The target is a polymerase nucleotidyl transferase domain-containing protein from Thermoprotei.

Target sequence: MVSNVSGRLSRDTVVVTLRDRLRDLPDFVRAVLLFGSVARNEADERSDIDLLVLHEGLRISNIVERRRVLYKLVMDRIGDIYDAVTLLDMELKDFIKPRTITPLLLNIYQDAIVIIDRIGHLEQFLSHVRRRICEVGLVRVKDGKAYYWILPKPMQRIQIL

Starting minibinder sequence: QPRPSFLFVSNDDKDNPEIVFANAPPTNVKTDLDKDGKKLTITLTVEGKNYEVIFERDKDGDFRLKSIEEKKQ

Co-folded model of the target and the binder:
């Protein structure tokens, strides 16, 4: 598929840039994942770069304060190139063993590209989850720029982890 | 088109939680907690079908999904 977005927001360019610029994030950052329209190679000129930061041992309990700290760490490294960045964060344990799977998390599992992986197993984890999503029959449907999920036999117990 | 809703629960296997997926938002949601605070019964409607969902509190105090049954009117 050929992207119609400018070169600086193409998936390959963003991935290379992020991997280069985010190498030296503090040790409590265990991983960084690219998701959203850039990761799907569907970005346009108005698209944000969507990042999920996975961390361990970050002792900031207030979510707003924590995201401001993480956003500054990221923007100090990429803000000269990218100014439209959306940042989410999760404890690593909650990404790997979530108690709840939302449509957002399901989309991240399906779309994510690994930028930083200090755990060494995230590609294998994502490949496993994607296989499970297919096996249980979850199907994602595009409606305009939005996506939603359906299950042909709903209201059944399924496992994707 | 209505967006799908998820009903997400954990089970006794902490390493591989189960999820319940609904293709549309539930309606007519009613909850009932028994007098001992141990059994939570939820009735709801999804796409014209009525369901009864039962959770029971485990020894650690967490509600666990015990059953999902379609109820006939």
């Amino acid at each position: 598929m050929v992207s119609n977005v400018s070169g600086r927001l193409s998936r390959d360019t963003v991935v290379v840039t992020l991997r280069d610029r985010l190498r030296d994030l503090p040790d409590f950052v265990r991983a960084v994942l690219l998701f959203g329209s850039v990761a799907r190679n569907e970005a346009d000129e108005r698209s944000d770069i969507d990042l999920l930061v996975l961390h361990e041992g970050l002792r900031i309990s207030n979510i707003v304060e924590r995201r401001r700290v993480l956003y500054k760490l990221v923007m100090d490294r990429i803000g000269d190139i990218y100014d439209a960045v959306t940042l989410l964060d999760m404890e690593l344990k909650d990404f790997i063993k979530p108690r709840t799977i939302t449509p957002l998390l399901l989309n991240i599992y399906q779309d994510a590209i690994v930028i930083i992986d200090r755990i060494g197993h995230l590609e294998q984890f994502l490949s496993h989850v994607r296989r499970r999503i297919c096996e249980v029959g979850l199907v994602r449907v595009k409606d305009g720029k939005a996506y939603y999920w359906i299950l042909p036999k709903p209201m059944q117990r399924i496992q994707i982890l | 088109q209505p967006r799908p809703s998820f009903l997400f629960v954990s089970n006794d296997d902490k390493d591989n939680p189960e999820i319940v997926f609904a293709n549309a938002p539930p309606t007519n949601v009613k909850t009932d907690l028994d007098k001992d605070g141990k059994k939570l019964t939820i009735t709801l409607t999804v796409e014209g079908k009525n369901y009864e969902v039962i959770f029971e509190r485990d020894k650690d105090g967490d509600f666990r999904l015990k059953s999902i049954e379609e109820k006939k009117q």

All structures and binding effects described here are computed, and it would take experiments to confirm them.

The first variant pairs p.Ser10Val in the binder's first strand with p.Asn16Ala in its second, and predicted affinity decreases sharply. In the starting design, our initial reference, Ser10 only grazes target Arg99, while Asn16 lies against target Gln159 and hydrogen-bonds with both Gln159 and Leu161. Alanine has no side-chain amide to offer, which may explain the loss, though either mutation could be responsible.

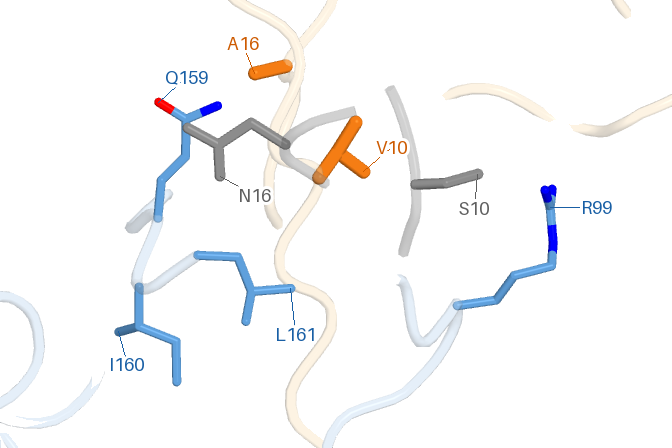
Mutations p.Ser10Val and p.Asn16Ala overlaid on the reference pose, with old side chains gray, new ones orange, and target Arg99, Gln159, Ile160 and Leu161 blue. Dashes in these pictures mark polar contacts in a single prediction; some don't hold up in repeat predictions, and the text doesn't count them.

In strand 5, p.Tyr51Leu is predicted to diminish binding greatly. The tyrosine rests against target Met155, and aromatic rings make good partners for methionine's polarizable sulfur. The variant cannot be placed reliably on the target, so its contacts are unknown, but leucine may lack the reach or flat face this spot needs.

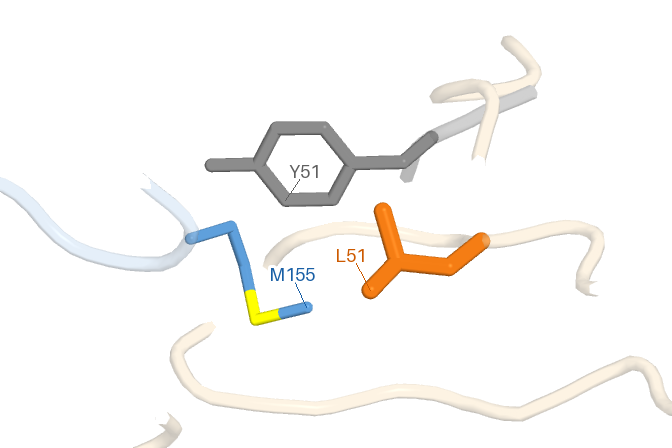
The p.Tyr51Leu site beside target Met155.

Combining p.Ile19Val and p.Val20Gln in strand 2 brings a large decrease in predicted affinity. Binder Ile19 pairs its backbone with target Ile158 and nestles against Ile101 and Ile158, while binder Val20 meets target Met155 and Arg157. No dependable pose emerges, but shortening one side chain and making the other polar plausibly weakens the hydrophobic contact around that backbone pairing.

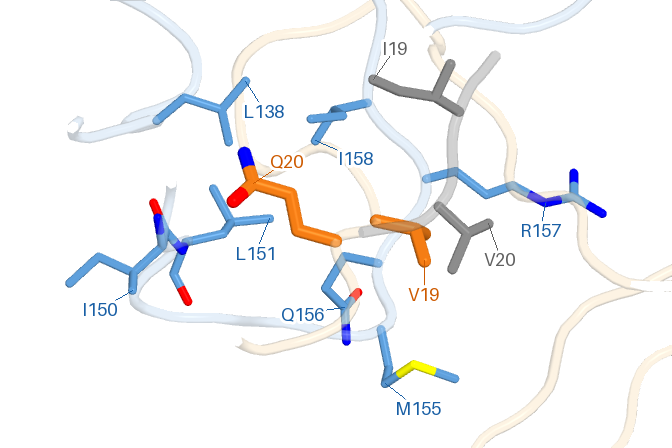
Mutations p.Ile19Val and p.Val20Gln on the reference pose, near target Met155, Arg157 and Ile158.

With p.Lys66Arg in strand 6, predicted affinity decreases. Lys66 hydrogen-bonds to target Arg157 through its backbone, which arginine could also do while keeping the positive charge. The variant's placement is uncertain, and the known contact does not explain the result.

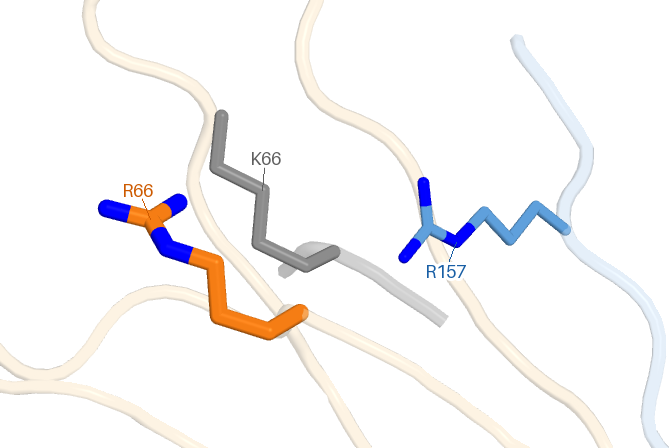
The p.Lys66Arg site with target Arg157.

The strand 1 mutation p.Phe8Leu is predicted to diminish binding substantially. Phe8 lies against Ile101 and Thr102 in a target loop. Leucine is also hydrophobic, but it may cover that surface less fully than the ring does. There is no trustworthy bound structure in which to check this.

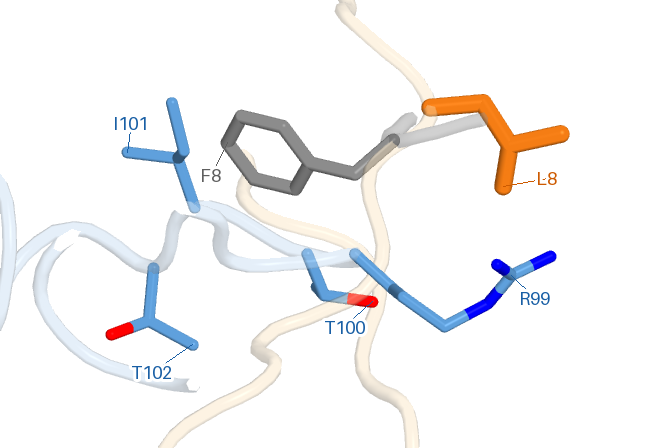
An overlay of p.Phe8Leu on the reference pose, beside target Arg99 through Thr102.

Next come p.Ala22Gln, in the loop after strand 2, and p.Leu44Asn, in strand 4. Predicted affinity decreases steeply. Both original residues brush target Met155, and Ala22 also skims Pro154. The new contacts are unresolved, but two polar amides may suit this nonpolar neighborhood poorly, and replacing a strand leucine could also unsettle the binder's fold.

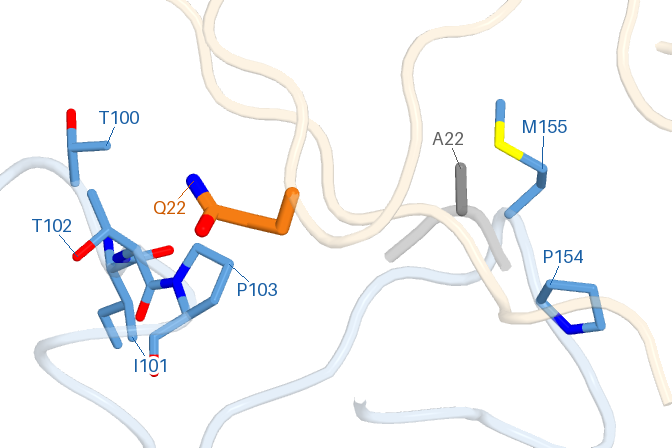
Mutation p.Ala22Gln laid onto the reference pose, with target Pro103, Pro154 and Met155.

Together, p.Phe21Leu in strand 2 and p.Lys66Leu in strand 6 are predicted to diminish binding severely. Phe21 fits against a hydrophobic cluster of target Leu138, Trp149, Ile150 and Leu151, and pairs its backbone with Met155. Leucine might underfill that space. However, the pose is uncertain and binder Lys66, the backbone partner of target Arg157, has already proved sensitive, so the blame cannot be assigned.

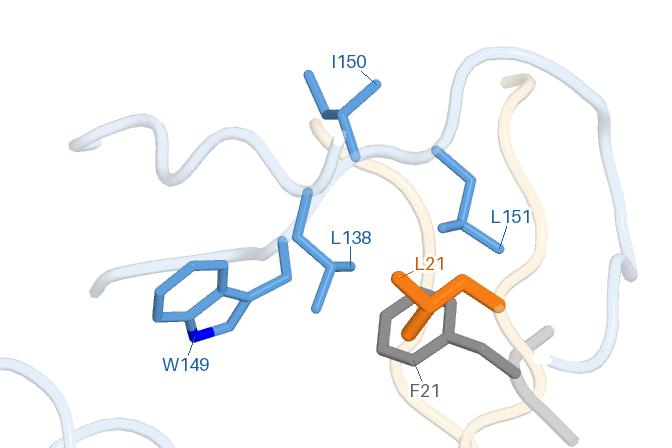
The p.Phe21Leu site among target Leu138, Trp149, Ile150 and Leu151.

A variant with p.Pro4Phe in the N-terminal loop and p.Glu18Lys in strand 2 shows a large decrease in predicted affinity. Pro4 sits against target Tyr148 and Trp149, and Glu18 forms a salt bridge with target Arg157. Lysine would turn that attraction into repulsion, a likely contributor, although there is no reliable pose and the phenylalanine's effect is not isolated.

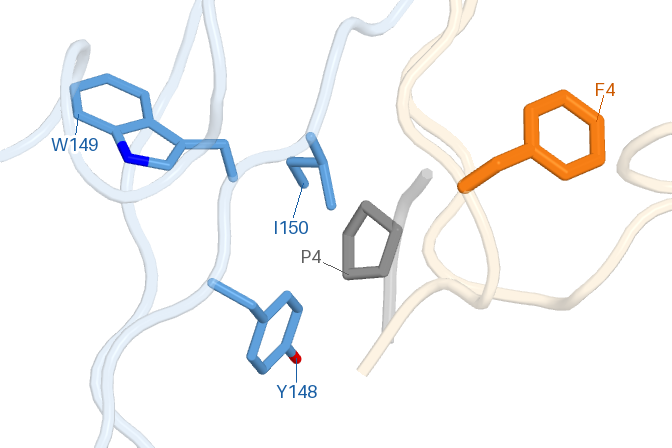
Mutation p.Pro4Phe superimposed on the reference pose, by target Tyr148, Trp149 and Ile150.

Two loop mutations, p.Pro4Lys and p.Ala22Leu, are together predicted to boost binding. Leu22 settles against target Met155, which alanine hardly reached, while Lys4 keeps only a glancing contact with target Tyr148. Elsewhere, binder Ser5 gains a hydrogen bond to the backbone of target Trp149, and binder Leu7 and Asn16 come to rest on target Pro103 and Leu161, respectively. Binder Phe6 lets go of target Thr102 and Pro103, and Phe21 of target Ile150. Better coverage of Met155 is a plausible reason for the gain, and the double mutant becomes the reference.

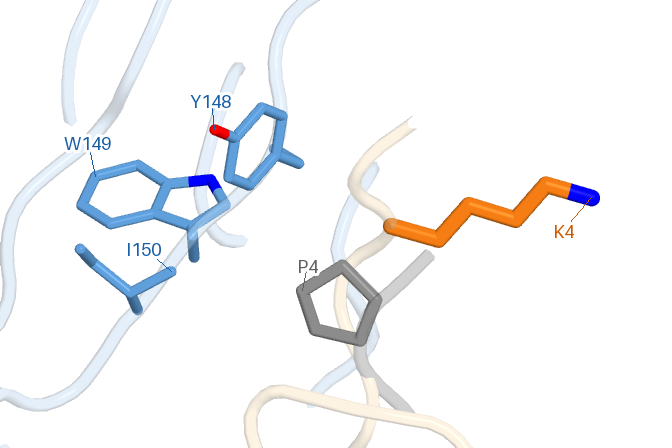
The p.Pro4Lys site with target Tyr148, Trp149 and Ile150.

Applying p.Leu22Asn to this reference makes predicted affinity decrease sharply. Asparagine is close to leucine in size but polar, and the variant has no well-defined place on the target. This single mutation supports the idea that target Met155 favors a hydrophobic neighbor at binder position 22.

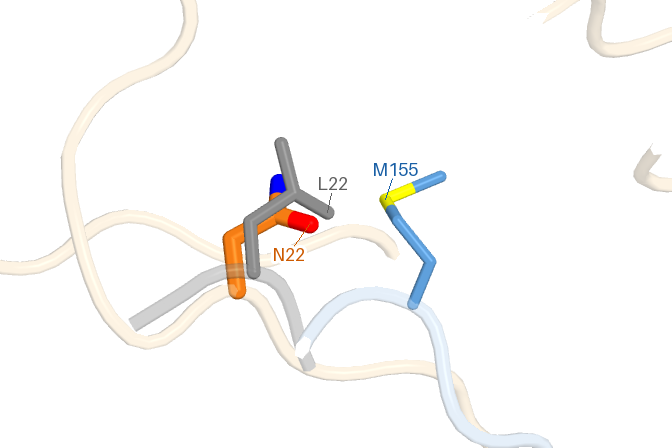
Mutation p.Leu22Asn next to target Met155.

In strand 6, p.Leu65Ala is predicted to diminish binding greatly. Leu65 holds target Arg157 in two ways, through a backbone hydrogen bond and by lying against it. Alanine could keep the bond, so the missing side-chain bulk is the likelier problem, though the variant's own contacts cannot be established.

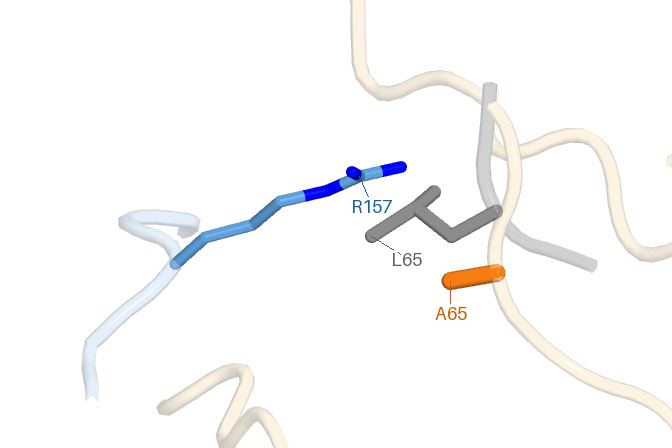
The p.Leu65Ala site beside target Arg157.

When p.Glu18Asp is combined with p.Leu65Lys, predicted affinity decreases by a wide margin. Both positions contact target Arg157 in the reference. Aspartate keeps the negative charge but may be too short for the salt bridge, and lysine would put a positive charge beside the arginine. Either could account for the lack of a convincing complex.

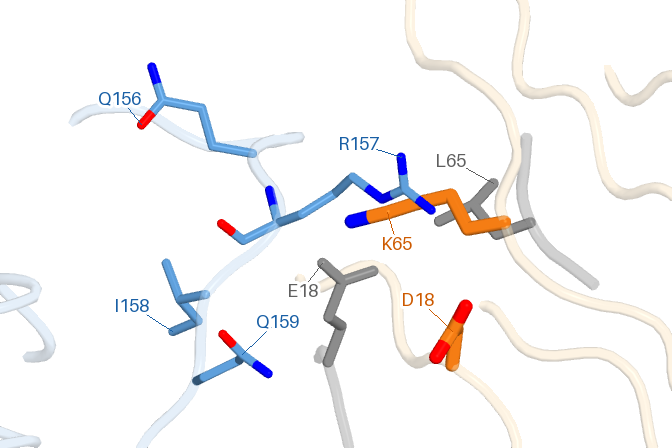
Mutations p.Glu18Asp and p.Leu65Lys on the reference pose, along target Gln156 through Gln159.

The pairing of p.Asp12Gln in strand 1 with p.Glu18Arg is predicted to diminish binding severely. In the reference, both acidic residues form salt bridges with target Arg157. The variant neutralizes one and reverses the other, and it finds no clear pose. That fits a need for negative charge near the arginine, without showing which mutation costs more.

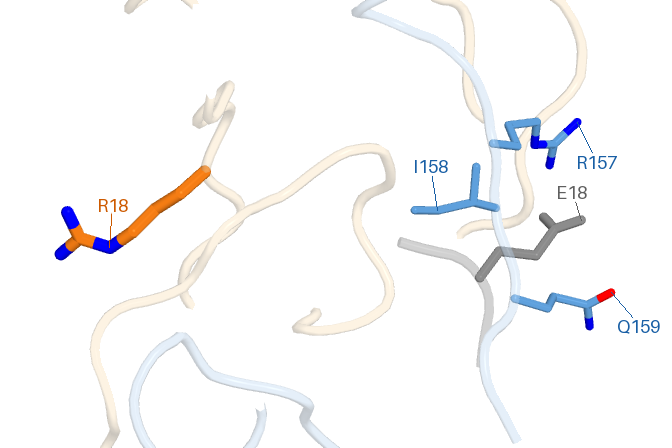
An overlay of p.Glu18Arg on the reference pose, with target Arg157, Ile158 and Gln159.

Back in the N-terminal loop, p.Ser5Arg produces a large decrease in predicted affinity. The small serine tucks against target Pro103 and hydrogen-bonds to the backbone of target Trp149. A long, charged arginine probably cannot reproduce that close fit, although where it would sit remains unknown.

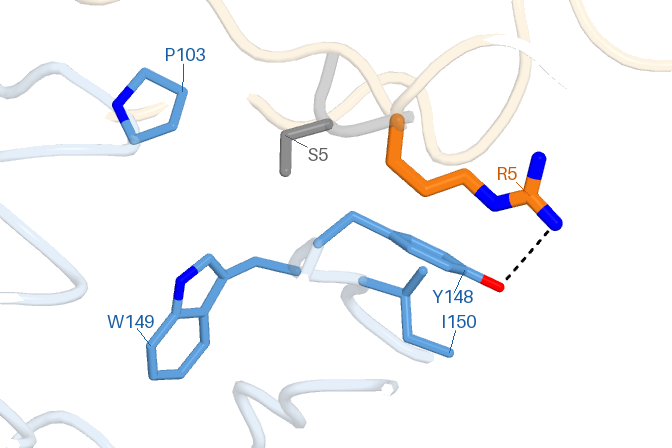
The p.Ser5Arg site near target Pro103, Tyr148 and Trp149.

With p.Val9Trp in strand 1 and p.Val53Leu in strand 5, predicted affinity decreases. Val9 rests on target Ile101, whereas the much larger tryptophan merely grazes target Arg99. Binder position 53 stays at the fringe of target Met155. Meanwhile, binder Ser5 shifts its packing from target Pro103 to Trp149, and binder Leu7 picks up target Thr102. The added bulk seems to rearrange the contacts without improving the fit.

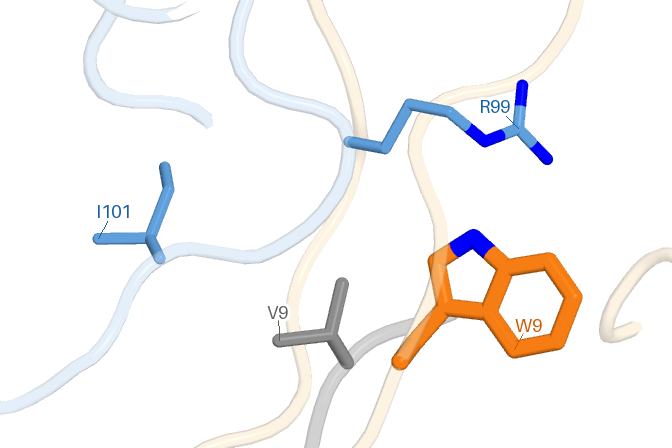
Mutation p.Val9Trp with target Arg99 and Ile101.

On its own, p.Val20Ser in strand 2 is predicted to diminish binding substantially. Val20 lies across target Met155, Gln156 and Arg157 in the reference. Serine offers less nonpolar surface and is less inclined to form a strand, and either shortcoming could explain why the variant cannot be positioned reliably. The earlier variant carrying glutamine here points the same way.

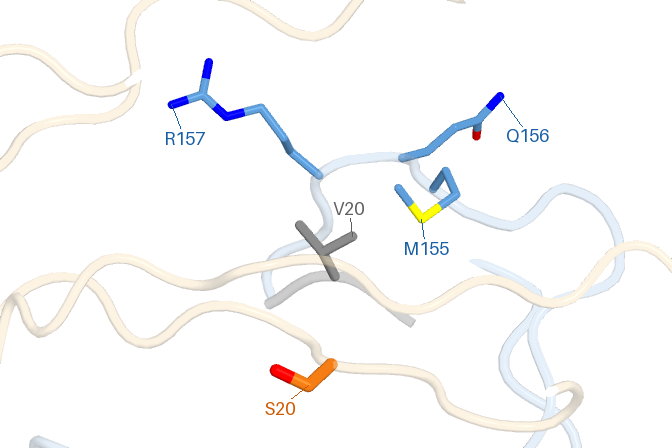
Mutation p.Val20Ser laid onto the reference pose, against target Met155, Gln156 and Arg157.

Another variant joins p.Lys4Arg in the N-terminal loop with p.Asn11Leu in strand 1, and predicted affinity increases sharply. Arg4, like lysine, only brushes target Tyr148. Leu11, however, turns a marginal contact with target Arg99 into real packing, perhaps using the hydrocarbon stretch of the arginine. Binder Val9 gains contact with target Thr100, and binder Asp12 hydrogen-bonds to target Gln159, while binder Asn16 loses its hold on Gln159 and its hydrogen bond to target Leu161. The contacts suggest a role for the leucine, but it is not tested alone. Both mutations carry forward into the new reference.

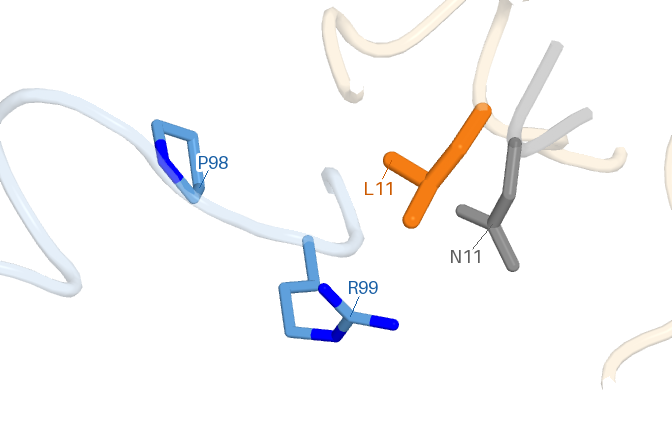
The p.Asn11Leu site beside target Pro98 and Arg99.

Introducing p.Arg4Val along with p.Pro17Phe in strand 2 leads to a steep decrease in predicted affinity. Arg4 has little contact to lose, whereas Pro17 sits against target Ile101 and Leu161. Phenylalanine may crowd that spot or relax a backbone shape that proline holds in place. With two mutations and no dependable pose, this remains a guess.

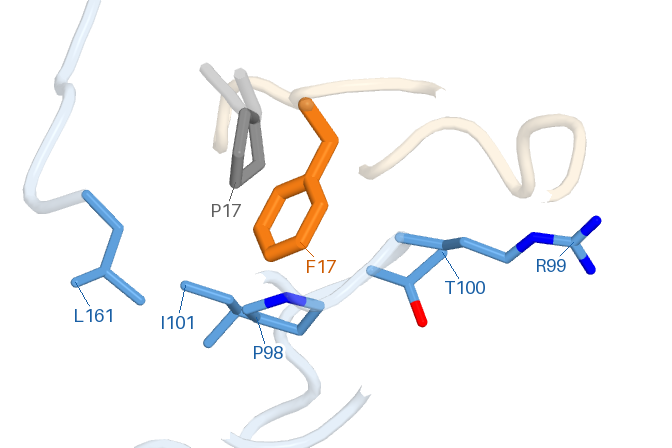
Mutation p.Pro17Phe among target Arg99, Ile101 and Leu161.

In strand 1, p.Leu7Tyr is predicted to boost binding. Tyrosine keeps leucine's contact with target Pro103 and adds hydrogen bonds to the backbone of target Ile101 and Thr102. It likely suits this site because its ring can lie against the proline while its hydroxyl reaches the neighboring loop. Binder Phe21 also regains target Ile150, although binder Ser5 and Val9 lose their packing with target Pro103 and Ile101, respectively. The mutation is kept.

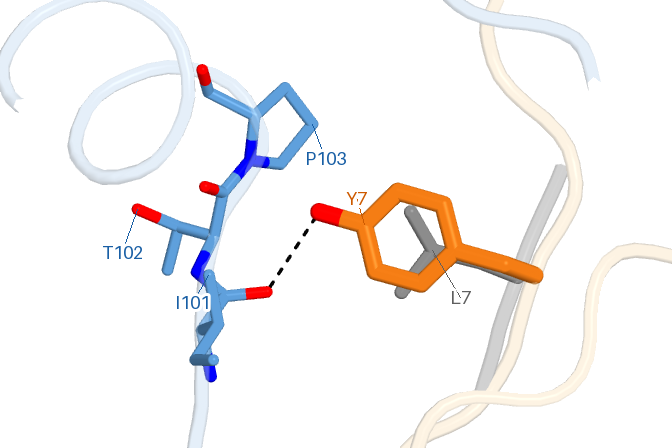
The p.Leu7Tyr site with target Ile101, Thr102 and Pro103.

That variant is the best design overall. It differs from the start by p.Pro4Arg, p.Leu7Tyr, p.Asn11Leu and p.Ala22Leu, with much higher predicted affinity and a confidently modelled interface.

Final sequence: QPRRSFYFVSLDDKDNPEIVFLNAPPTNVKTDLDKDGKKLTITLTVEGKNYEVIFERDKDGDFRLKSIEEKKQ

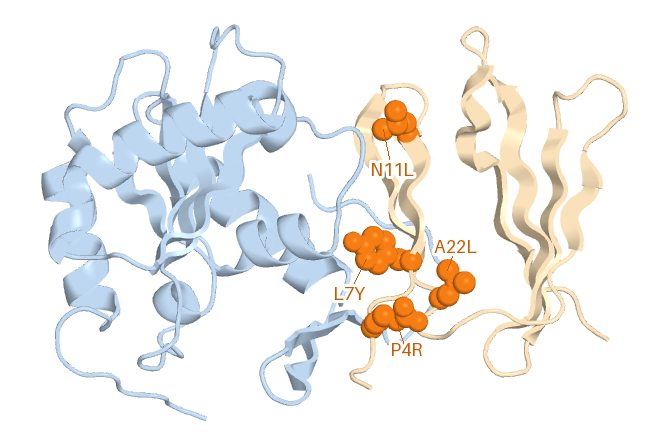
The whole final complex, with the target pale blue, the binder pale orange, and side chains that differ from the start as orange spheres.

For this target, the predictions favor a binder whose second strand pairs its backbone with target Met155 and Ile158 and surrounds those bonds with nonpolar side chains. Binder Pro17, Ile19 and Val20 supply that surface, and the ring of Phe21 reaches the target cluster around Leu138, Trp149 and Leu151. Target Met155 appears to want hydrophobic company, including leucine at binder position 22 and an aromatic ring at 51. Target Arg157 is best served by glutamate at binder position 18, leucine at 65 and backbone hydrogen bonds from 65 and 66, with binder Asp12 bonding to nearby target Gln159.

Along the target stretch from Arg99 to Pro103, the favored binder has tyrosine at 7, phenylalanine at 8, a compact valine at 9 and leucine at 11. A small serine at 5 bonds to the backbone of target Trp149. The predictions argue against polar residues at binder positions 20 and 22, against trading the interface's aromatic rings for leucine, and against replacing Lys66. They also caution against extra bulk at 5, 9 and 17 and positive charge at 18 or 65, though most of that evidence comes from paired mutations.